The target was an S24 family peptidase from Desulfovibrionaceae: RKGNPRDMVLMRVSGDSMEPEIMDNDIVLIDQGKRDVTPGRLYAIGFDEAIYLKRIDILPGKVILKSTNAAYPPVELDTRGDCEDAFRVIGRVLGCGREYK

The starting binder was an antibody Fv: VH: EVQLQQSGAELVKPGASVKLSCTASGFTFTKYAIHWVKQRPEKGLEWIGRIYPKNGNTKYDPKFQDKATITADTSSNTAYLQLSSLTSEDTAVYYCAGWRNDAIDYWGQGTTLTVSS VL: DIQMTQSPASLSASVGETVTITCRASGNIFQWAAWYQQKQGKSPQLLVYNVAQLADGVPSRFSGSGSGTQYSLKINSLQPEDFGSYYCQHYLVPPYTFGGGTKLEIK

Folding the sequences together gives this model.
Amino acid sequence: RKGNPRDMVLMRVSGDSMEPEIMDNDIVLIDQGKRDVTPGRLYAIGFDEAIYLKRIDILPGKVILKSTNAAYPPVELDTRGDCEDAFRVIGRVLGCGREYK
Amino acid sequence: EVQLQQSGAELVKPGASVKLSCTASGFTFTKYAIHWVKQRPEKGLEWIGRIYPKNGNTKYDPKFQDKATITADTSSNTAYLQLSSLTSEDTAVYYCAGWRNDAIDYWGQGTTLTVSS
Amino acid sequence: DIQMTQSPASLSASVGETVTITCRASGNIFQWAAWYQQKQGKSPQLLVYNVAQLADGVPSRFSGSGSGTQYSLKINSLQPEDFGSYYCQHYLVPPYTFGGGTKLEIK
Repeated sequence: RKGNPRDMVLMRVSGDSMEPEIMDNDIVLIDQGKRDVTPGRLYAIGFDEAIYLKRIDILPGKVILKSTNAAYPPVELDTRGDCEDAFRVIGRVLGCGREYK
Repeated sequence: EVQLQQSGAELVKPGASVKLSCTASGFTFTKYAIHWVKQRPEKGLEWIGRIYPKNGNTKYDPKFQDKATITADTSSNTAYLQLSSLTSEDTAVYYCAGWRNDAIDYWGQGTTLTVSS
Repeated sequence: DIQMTQSPASLSASVGETVTITCRASGNIFQWAAWYQQKQGKSPQLLVYNVAQLADGVPSRFSGSGSGTQYSLKINSLQPEDFGSYYCQHYLVPPYTFGGGTKLEIK
């Protein structure tokens, strides 16, 4: 289902963690109204001290934050109890656009 | 009933260190992050850092990185804030607070620290 | 690090008035914002989280709003117990900084 336009935000990508799927300087469309995690979907998240694009897998007692680029290893988070909010979901990435100069 | 009980007021000399405590009751200590917040009248509330008691993971505001050390003891349900190399700028009330439901929801009563020569 | 600029620093108002306190974030906090009330001599208490969600027991005369970098707390029909200090906070990524505070005083 399409999100509320008021919840939409564009964000320019910096870095290569989702390459080749999403390239440096791409523009992603983020739905801030879709913050419930659906396994395998791509999200913008606040994690550690920065904003990342990650696919999120949910396993018993853990969450795995994954990059497309194999040079970036998966991050495993314990979700039982005290670590439930180790990251903040900004929203689901709905699409990606690339500007050619 | 959820409570965070903090240690009593401290009067200390410059250059010393102090360790403030925050004991949790009424909930499972390892389920929630414990945050520490400094309050001076002219500065308002300042976030110092937080700890996840289950695994000891900490994060600090950079301006407190070399001043504060946050620890937790799960056997006593107690979090600690250690402040080092005390100066008059460290005179403040220090709160511990529990994270729940996507926010800081439970606050201790505060501990007054006075640094005086 | 994201800084929260809160205004006004102080505010005088009468019982029954409606007041608005604002916070501006130095970068987008994507609606991860909360508001706290602190009465004289007491610990802070959560009023609003996730922009607009009222904490348990908070009267409906309090409301939060905002997106992006601009967030507001509105208090309709002020009551005597509403006087005190108010702080916004973001919690997108550490450090989870507070605004400078607003002291709300009776006129």

The site combined target strand residues, including V9, I51 and R88 to I90, with loops carrying R35, D48, E49 and the acidic D82, E84 and D85. Residues are numbered sequentially along each chain, not by an antibody scheme. All structures and binding outcomes here were computed, and none was measured.

## Design 1: light-chain L92G

Light-chain L92G was predicted to weaken binding greatly relative to the starting antibody. This CDR-L3 leucine had rested against target I51 and I90, and with glycine the complex could not be placed reliably. Removing the side chain probably left that hydrophobic patch uncovered.

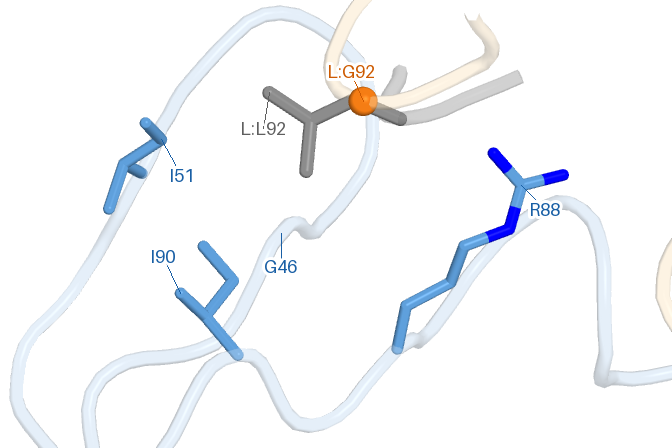
Light-chain L92G near target G46, I51, R88 and I90, with the old side chain in gray, the new residue in orange and target residues in blue. Dashes in these pictures mark polar contacts in a single prediction; the discussion ignores those that don't recur across predictions.

## Design 2: light-chain F30I

A large loss in predicted binding followed light-chain F30I, in CDR-L1. Phenylalanine had covered target V9, I51 and I90 while its backbone hydrogen-bonded to target R35. The mutant's binding geometry was uncertain, but the smaller, branched isoleucine may have been unable to span the same surface.

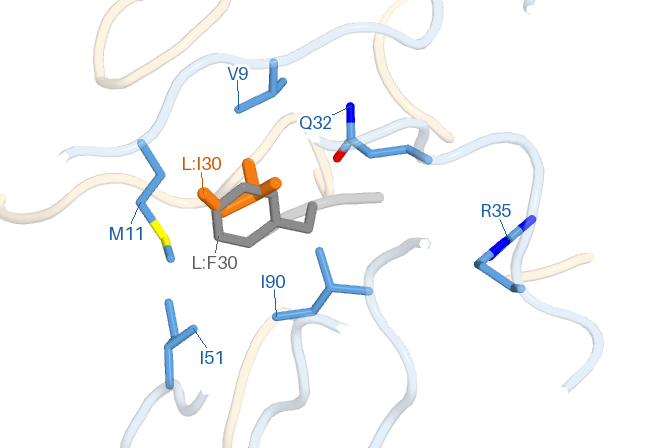
Light-chain F30I with target V9, M11, Q32, R35, I51 and I90.

## Design 3: heavy-chain K59Y

Heavy-chain K59Y was predicted to weaken binding. The CDR-H2 lysine had formed salt bridges with target D48 and E49, which neutral tyrosine cannot do. That loss was the likely cause, although no dependable arrangement emerged for the mutant.

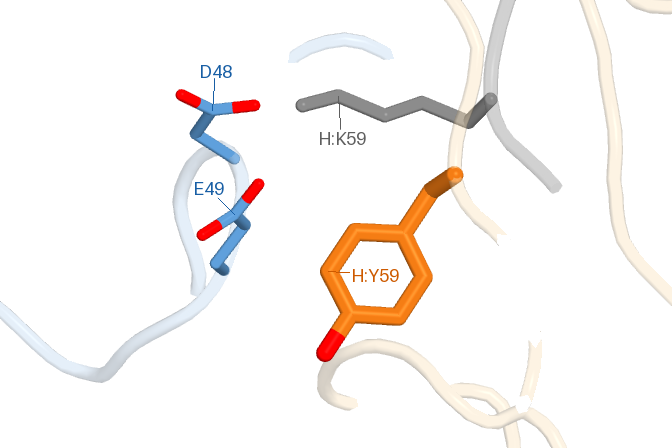
Heavy-chain K59Y beside target D48 and E49.

## Design 4: heavy-chain P53K

With heavy-chain P53K, predicted binding strengthened, and this design became the current lead. The CDR-H2 proline had made no consistent target contact. Lysine lay against target D82, forming a salt bridge and a backbone hydrogen bond with it. The benefit plausibly came from both the positive charge and the backbone NH that proline lacks.

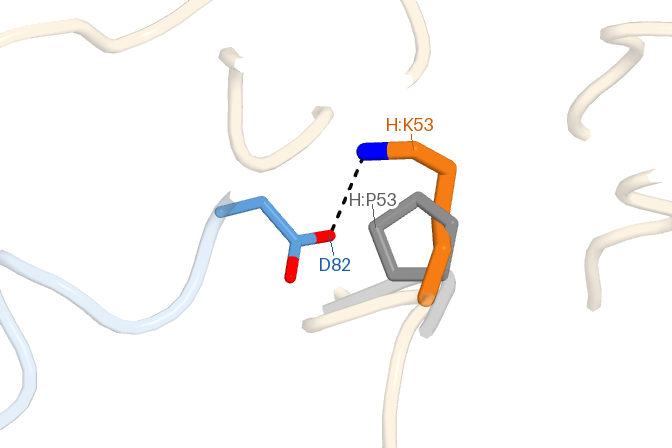
Heavy-chain P53K and target D82.

## Design 5: heavy-chain W99S

Heavy-chain W99S left predicted binding essentially unchanged and was not kept. In the current lead, this CDR-H3 tryptophan lay against target D85 and hydrogen-bonded to it, whereas serine only grazed it. Heavy-chain A33 and Y52 gained contact with that aspartate, perhaps compensating for the missing ring.

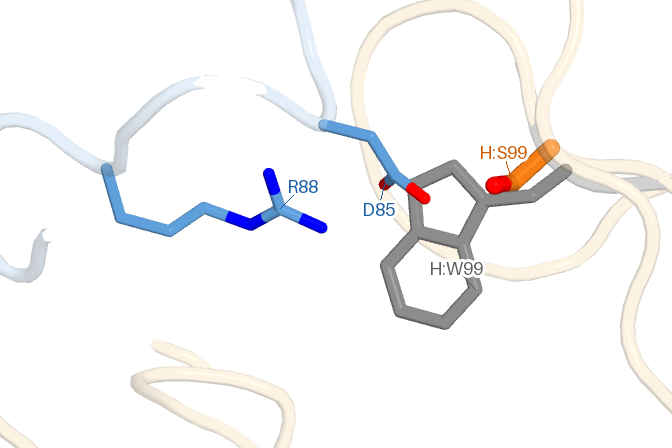
Heavy-chain W99S near target D85 and R88.

## Design 6: light-chain W32R

Light-chain W32R was predicted to weaken binding severely. The CDR-L1 tryptophan had nestled against target R35, R88 and V89 and hydrogen-bonded to the V89 backbone. The mutant could not be positioned with confidence. Arginine presumably sacrificed the flat aromatic surface while bringing positive charge toward two target arginines.

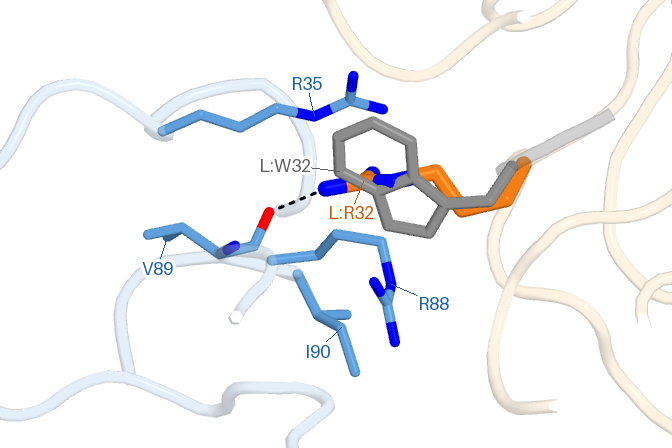
Light-chain W32R among target R35, R88, V89 and I90.

## Design 7: heavy-chain N101R

Heavy-chain N101R, in CDR-H3, strengthened predicted binding and joined heavy-chain P53K in the current lead. Asparagine had made a backbone hydrogen bond to target D85, while arginine only brushed target E84, D85 and R88. These contacts did not explain the gain, though general attraction to the acidic loop may have contributed.

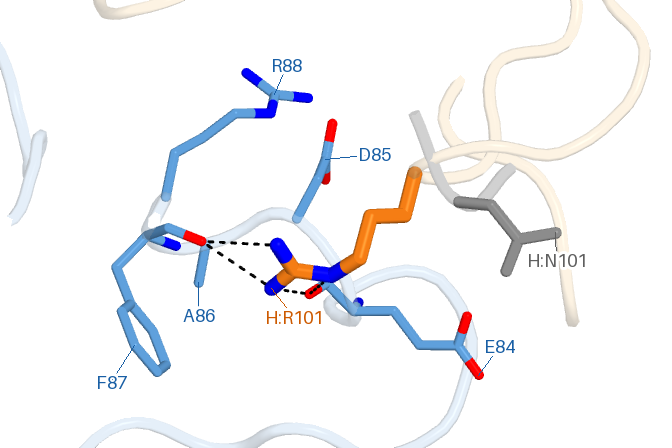
Heavy-chain N101R alongside target E84, D85, A86, F87 and R88.

## Design 8: heavy-chain A33I

Predicted binding fell sharply with heavy-chain A33I. The CDR-H1 alanine had been in marginal contact with target D82, whereas isoleucine pressed against target D85. Heavy-chain T30 and K53 lost their backbone hydrogen bonds to target D82, and the K53 salt bridge also disappeared. The added bulk appeared to disturb the seating of the acidic loop.

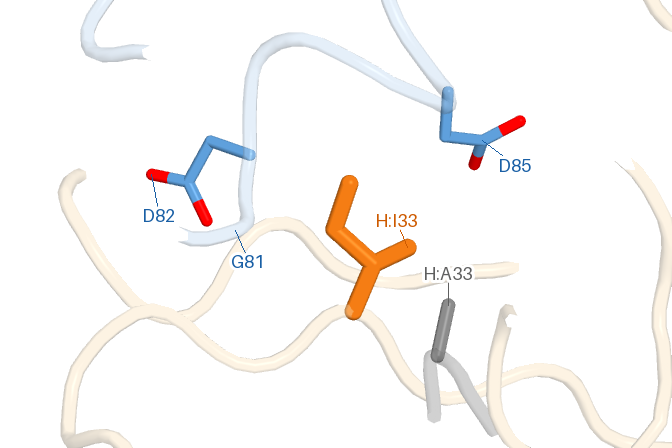
Heavy-chain A33I near target G81, D82 and D85.

## Design 9: light-chain P94F

Light-chain P94F was predicted to strengthen binding and was added to the current lead. The CDR-L3 proline had scarcely reached target D48 and E49. Phenylalanine lay against both and formed a backbone-to-backbone hydrogen bond with D48. The larger surface and freed NH apparently outweighed a few contacts lost elsewhere.

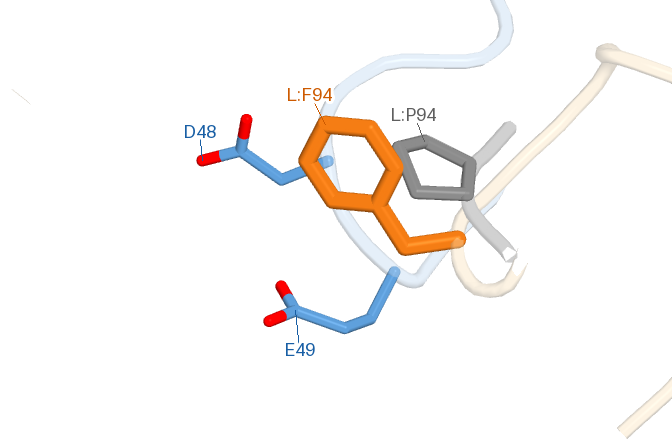
Light-chain P94F beside target D48 and E49.

## Design 10: light-chain V93P

For light-chain V93P, the prediction was much weaker binding. This CDR-L3 valine had contacted target E49 and A50, but proline retained only E49. One lost contact hardly accounted for so large a decline, and proline may also have strained the loop between light-chain L92 and F94.

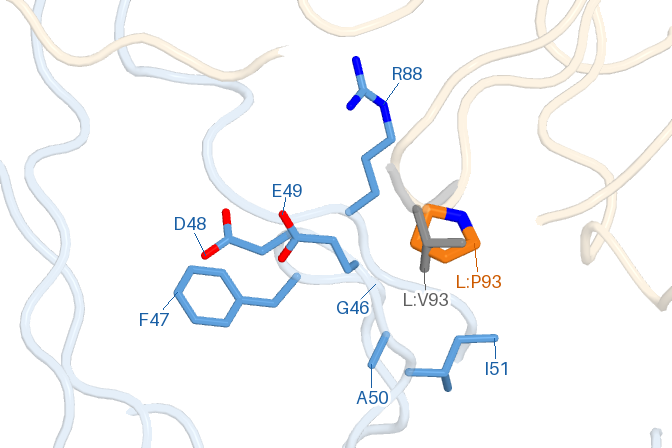
Light-chain V93P with target G46 to I51 and R88.

## Design 11: light-chain W32Q

Light-chain W32Q weakened predicted binding. Glutamine only skimmed target R35, R88 and V89, losing tryptophan's close fit against the latter two and its hydrogen bond to the V89 backbone. Because this replacement was neutral, charge repulsion alone seemed insufficient to explain the position's sensitivity, and the ring itself probably mattered.

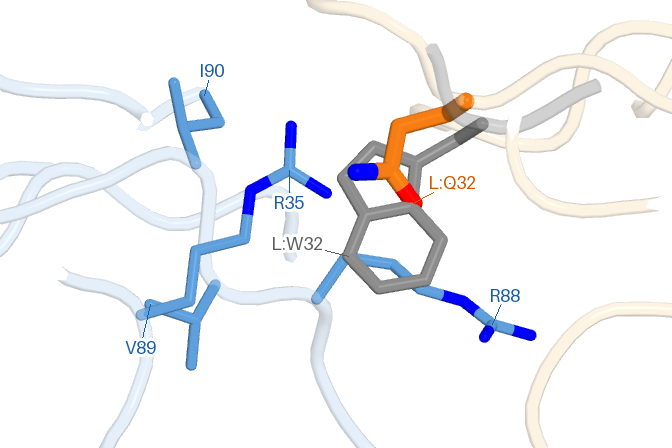
Light-chain W32Q among target R35, R88, V89 and I90.

## Design 12: heavy-chain A33I

Heavy-chain A33I, now in a lead containing light-chain P94F, was again predicted to weaken binding, though less drastically. Alanine's faint contact with target D82 once more gave way to isoleucine against target D85. Heavy-chain K53 lost its backbone hydrogen bond to target D82, and heavy-chain Y52 lost contact with target C83 and A86, again suggesting crowding.

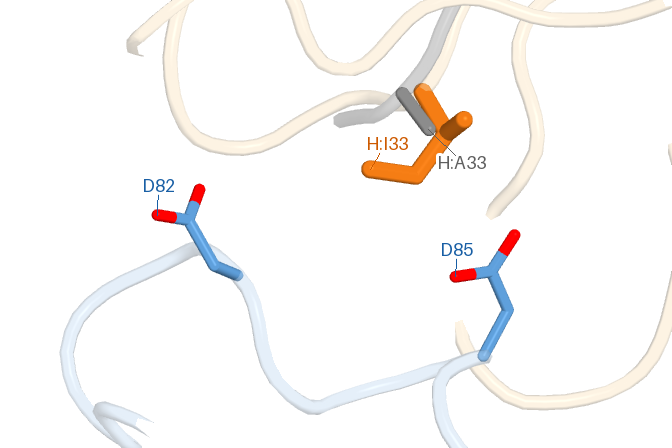
Heavy-chain A33I near target D82 and D85.

## Design 13: light-chain Y96R

Stronger binding was predicted for light-chain Y96R, which was carried into the current lead. The CDR-L3 tyrosine had hydrogen-bonded to target R88. Arginine instead formed a salt bridge with target D85 and a hydrogen bond to its backbone, while heavy-chain Y52 gained hydrogen bonds to target D85 and A86. This network seemingly outweighed any repulsion from target R88 nearby.

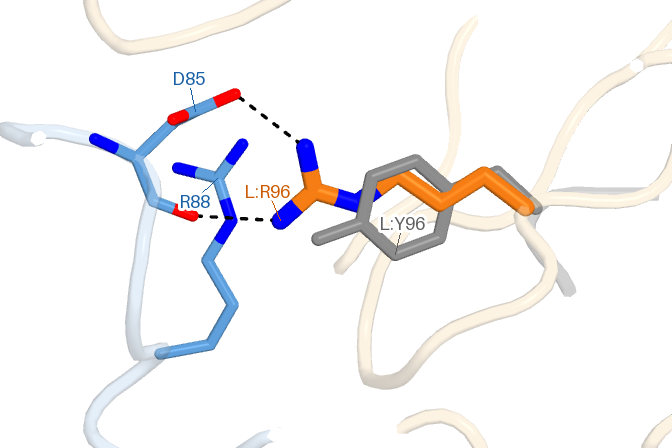
Light-chain Y96R with target D85 and R88.

## Design 14: light-chain F94I

Light-chain F94I lowered predicted binding strength. Isoleucine preserved phenylalanine's contact and backbone hydrogen bond with target D48 and also reached target E49, so local contacts did not explain the decline. Elsewhere, heavy-chain R101 lost a salt bridge to target E84 and a backbone hydrogen bond to target R88, suggesting that the phenylalanine ring had helped position the wider interface.

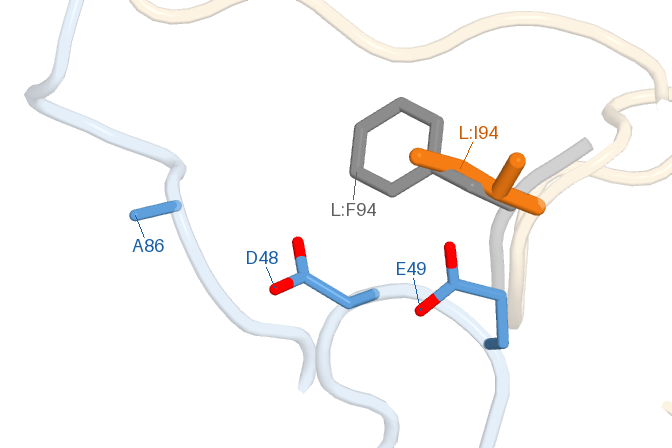
Light-chain F94I near target D48, E49 and A86.

## Design 15: light-chain W32Y

Light-chain W32Y made little difference to predicted binding, and tryptophan was retained. Tyrosine reproduced the contacts with target R35, R88 and V89, including the hydrogen bond to the V89 backbone. Set beside the arginine and glutamine results, this pointed to a preference for an aromatic hydrogen-bond donor.

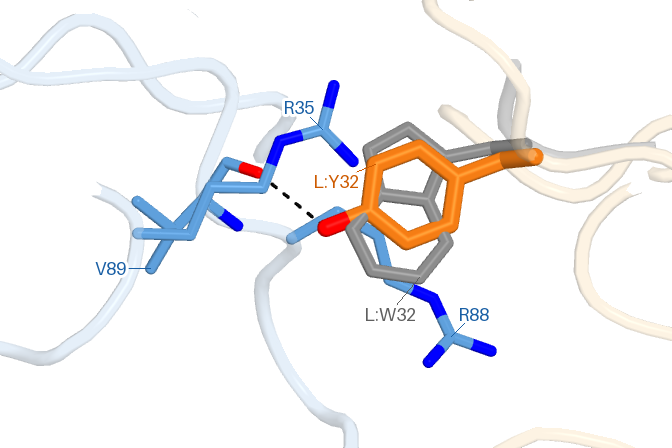
Light-chain W32Y with target R35, R88 and V89.

## The final design and the target's preferences

Design 13 was the best overall, combining heavy-chain P53K + N101R with light-chain P94F + Y96R. It had a confidently modelled interface and was predicted to bind far more strongly than the starting antibody.

Its sequence was: VH: EVQLQQSGAELVKPGASVKLSCTASGFTFTKYAIHWVKQRPEKGLEWIGRIYKKNGNTKYDPKFQDKATITADTSSNTAYLQLSSLTSEDTAVYYCAGWRRDAIDYWGQGTTLTVSS VL: DIQMTQSPASLSASVGETVTITCRASGNIFQWAAWYQQKQGKSPQLLVYNVAQLADGVPSRFSGSGSGTQYSLKINSLQPEDFGSYYCQHYLVFPRTFGGGTKLEIK

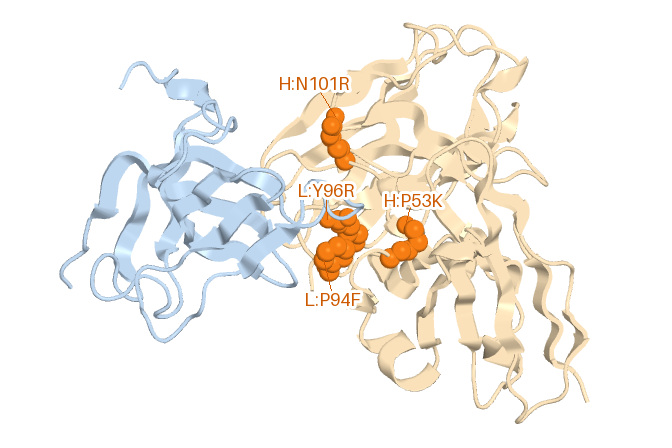
The final complex, with the target in pale blue, the binder in pale orange and side chains differing from the start as orange spheres.

The predictions favored positive charge opposite the target's acidic residues. In the final model, heavy-chain K53 paired with target D82, heavy-chain K59 with target D48 and E49, heavy-chain R101 with target E84, and light-chain R96 with target D85. Heavy-chain K54 and R100 also made salt bridges, but were never varied.

The target's hydrophobic patch at V9, I51 and I90 was best served by light-chain F30 and L92, and the surface at target R35, R88 and V89 by tryptophan or tyrosine at light-chain 32. Beside target D48, phenylalanine at light-chain 94 was preferred to proline or isoleucine, whereas the ring at heavy-chain 99 appeared dispensable. The predictions argued against shrinking light-chain 30 or 92, neutralizing heavy-chain 59, enlarging heavy-chain 33 to isoleucine, or placing proline at light-chain 93 or a nonaromatic polar residue at light-chain 32.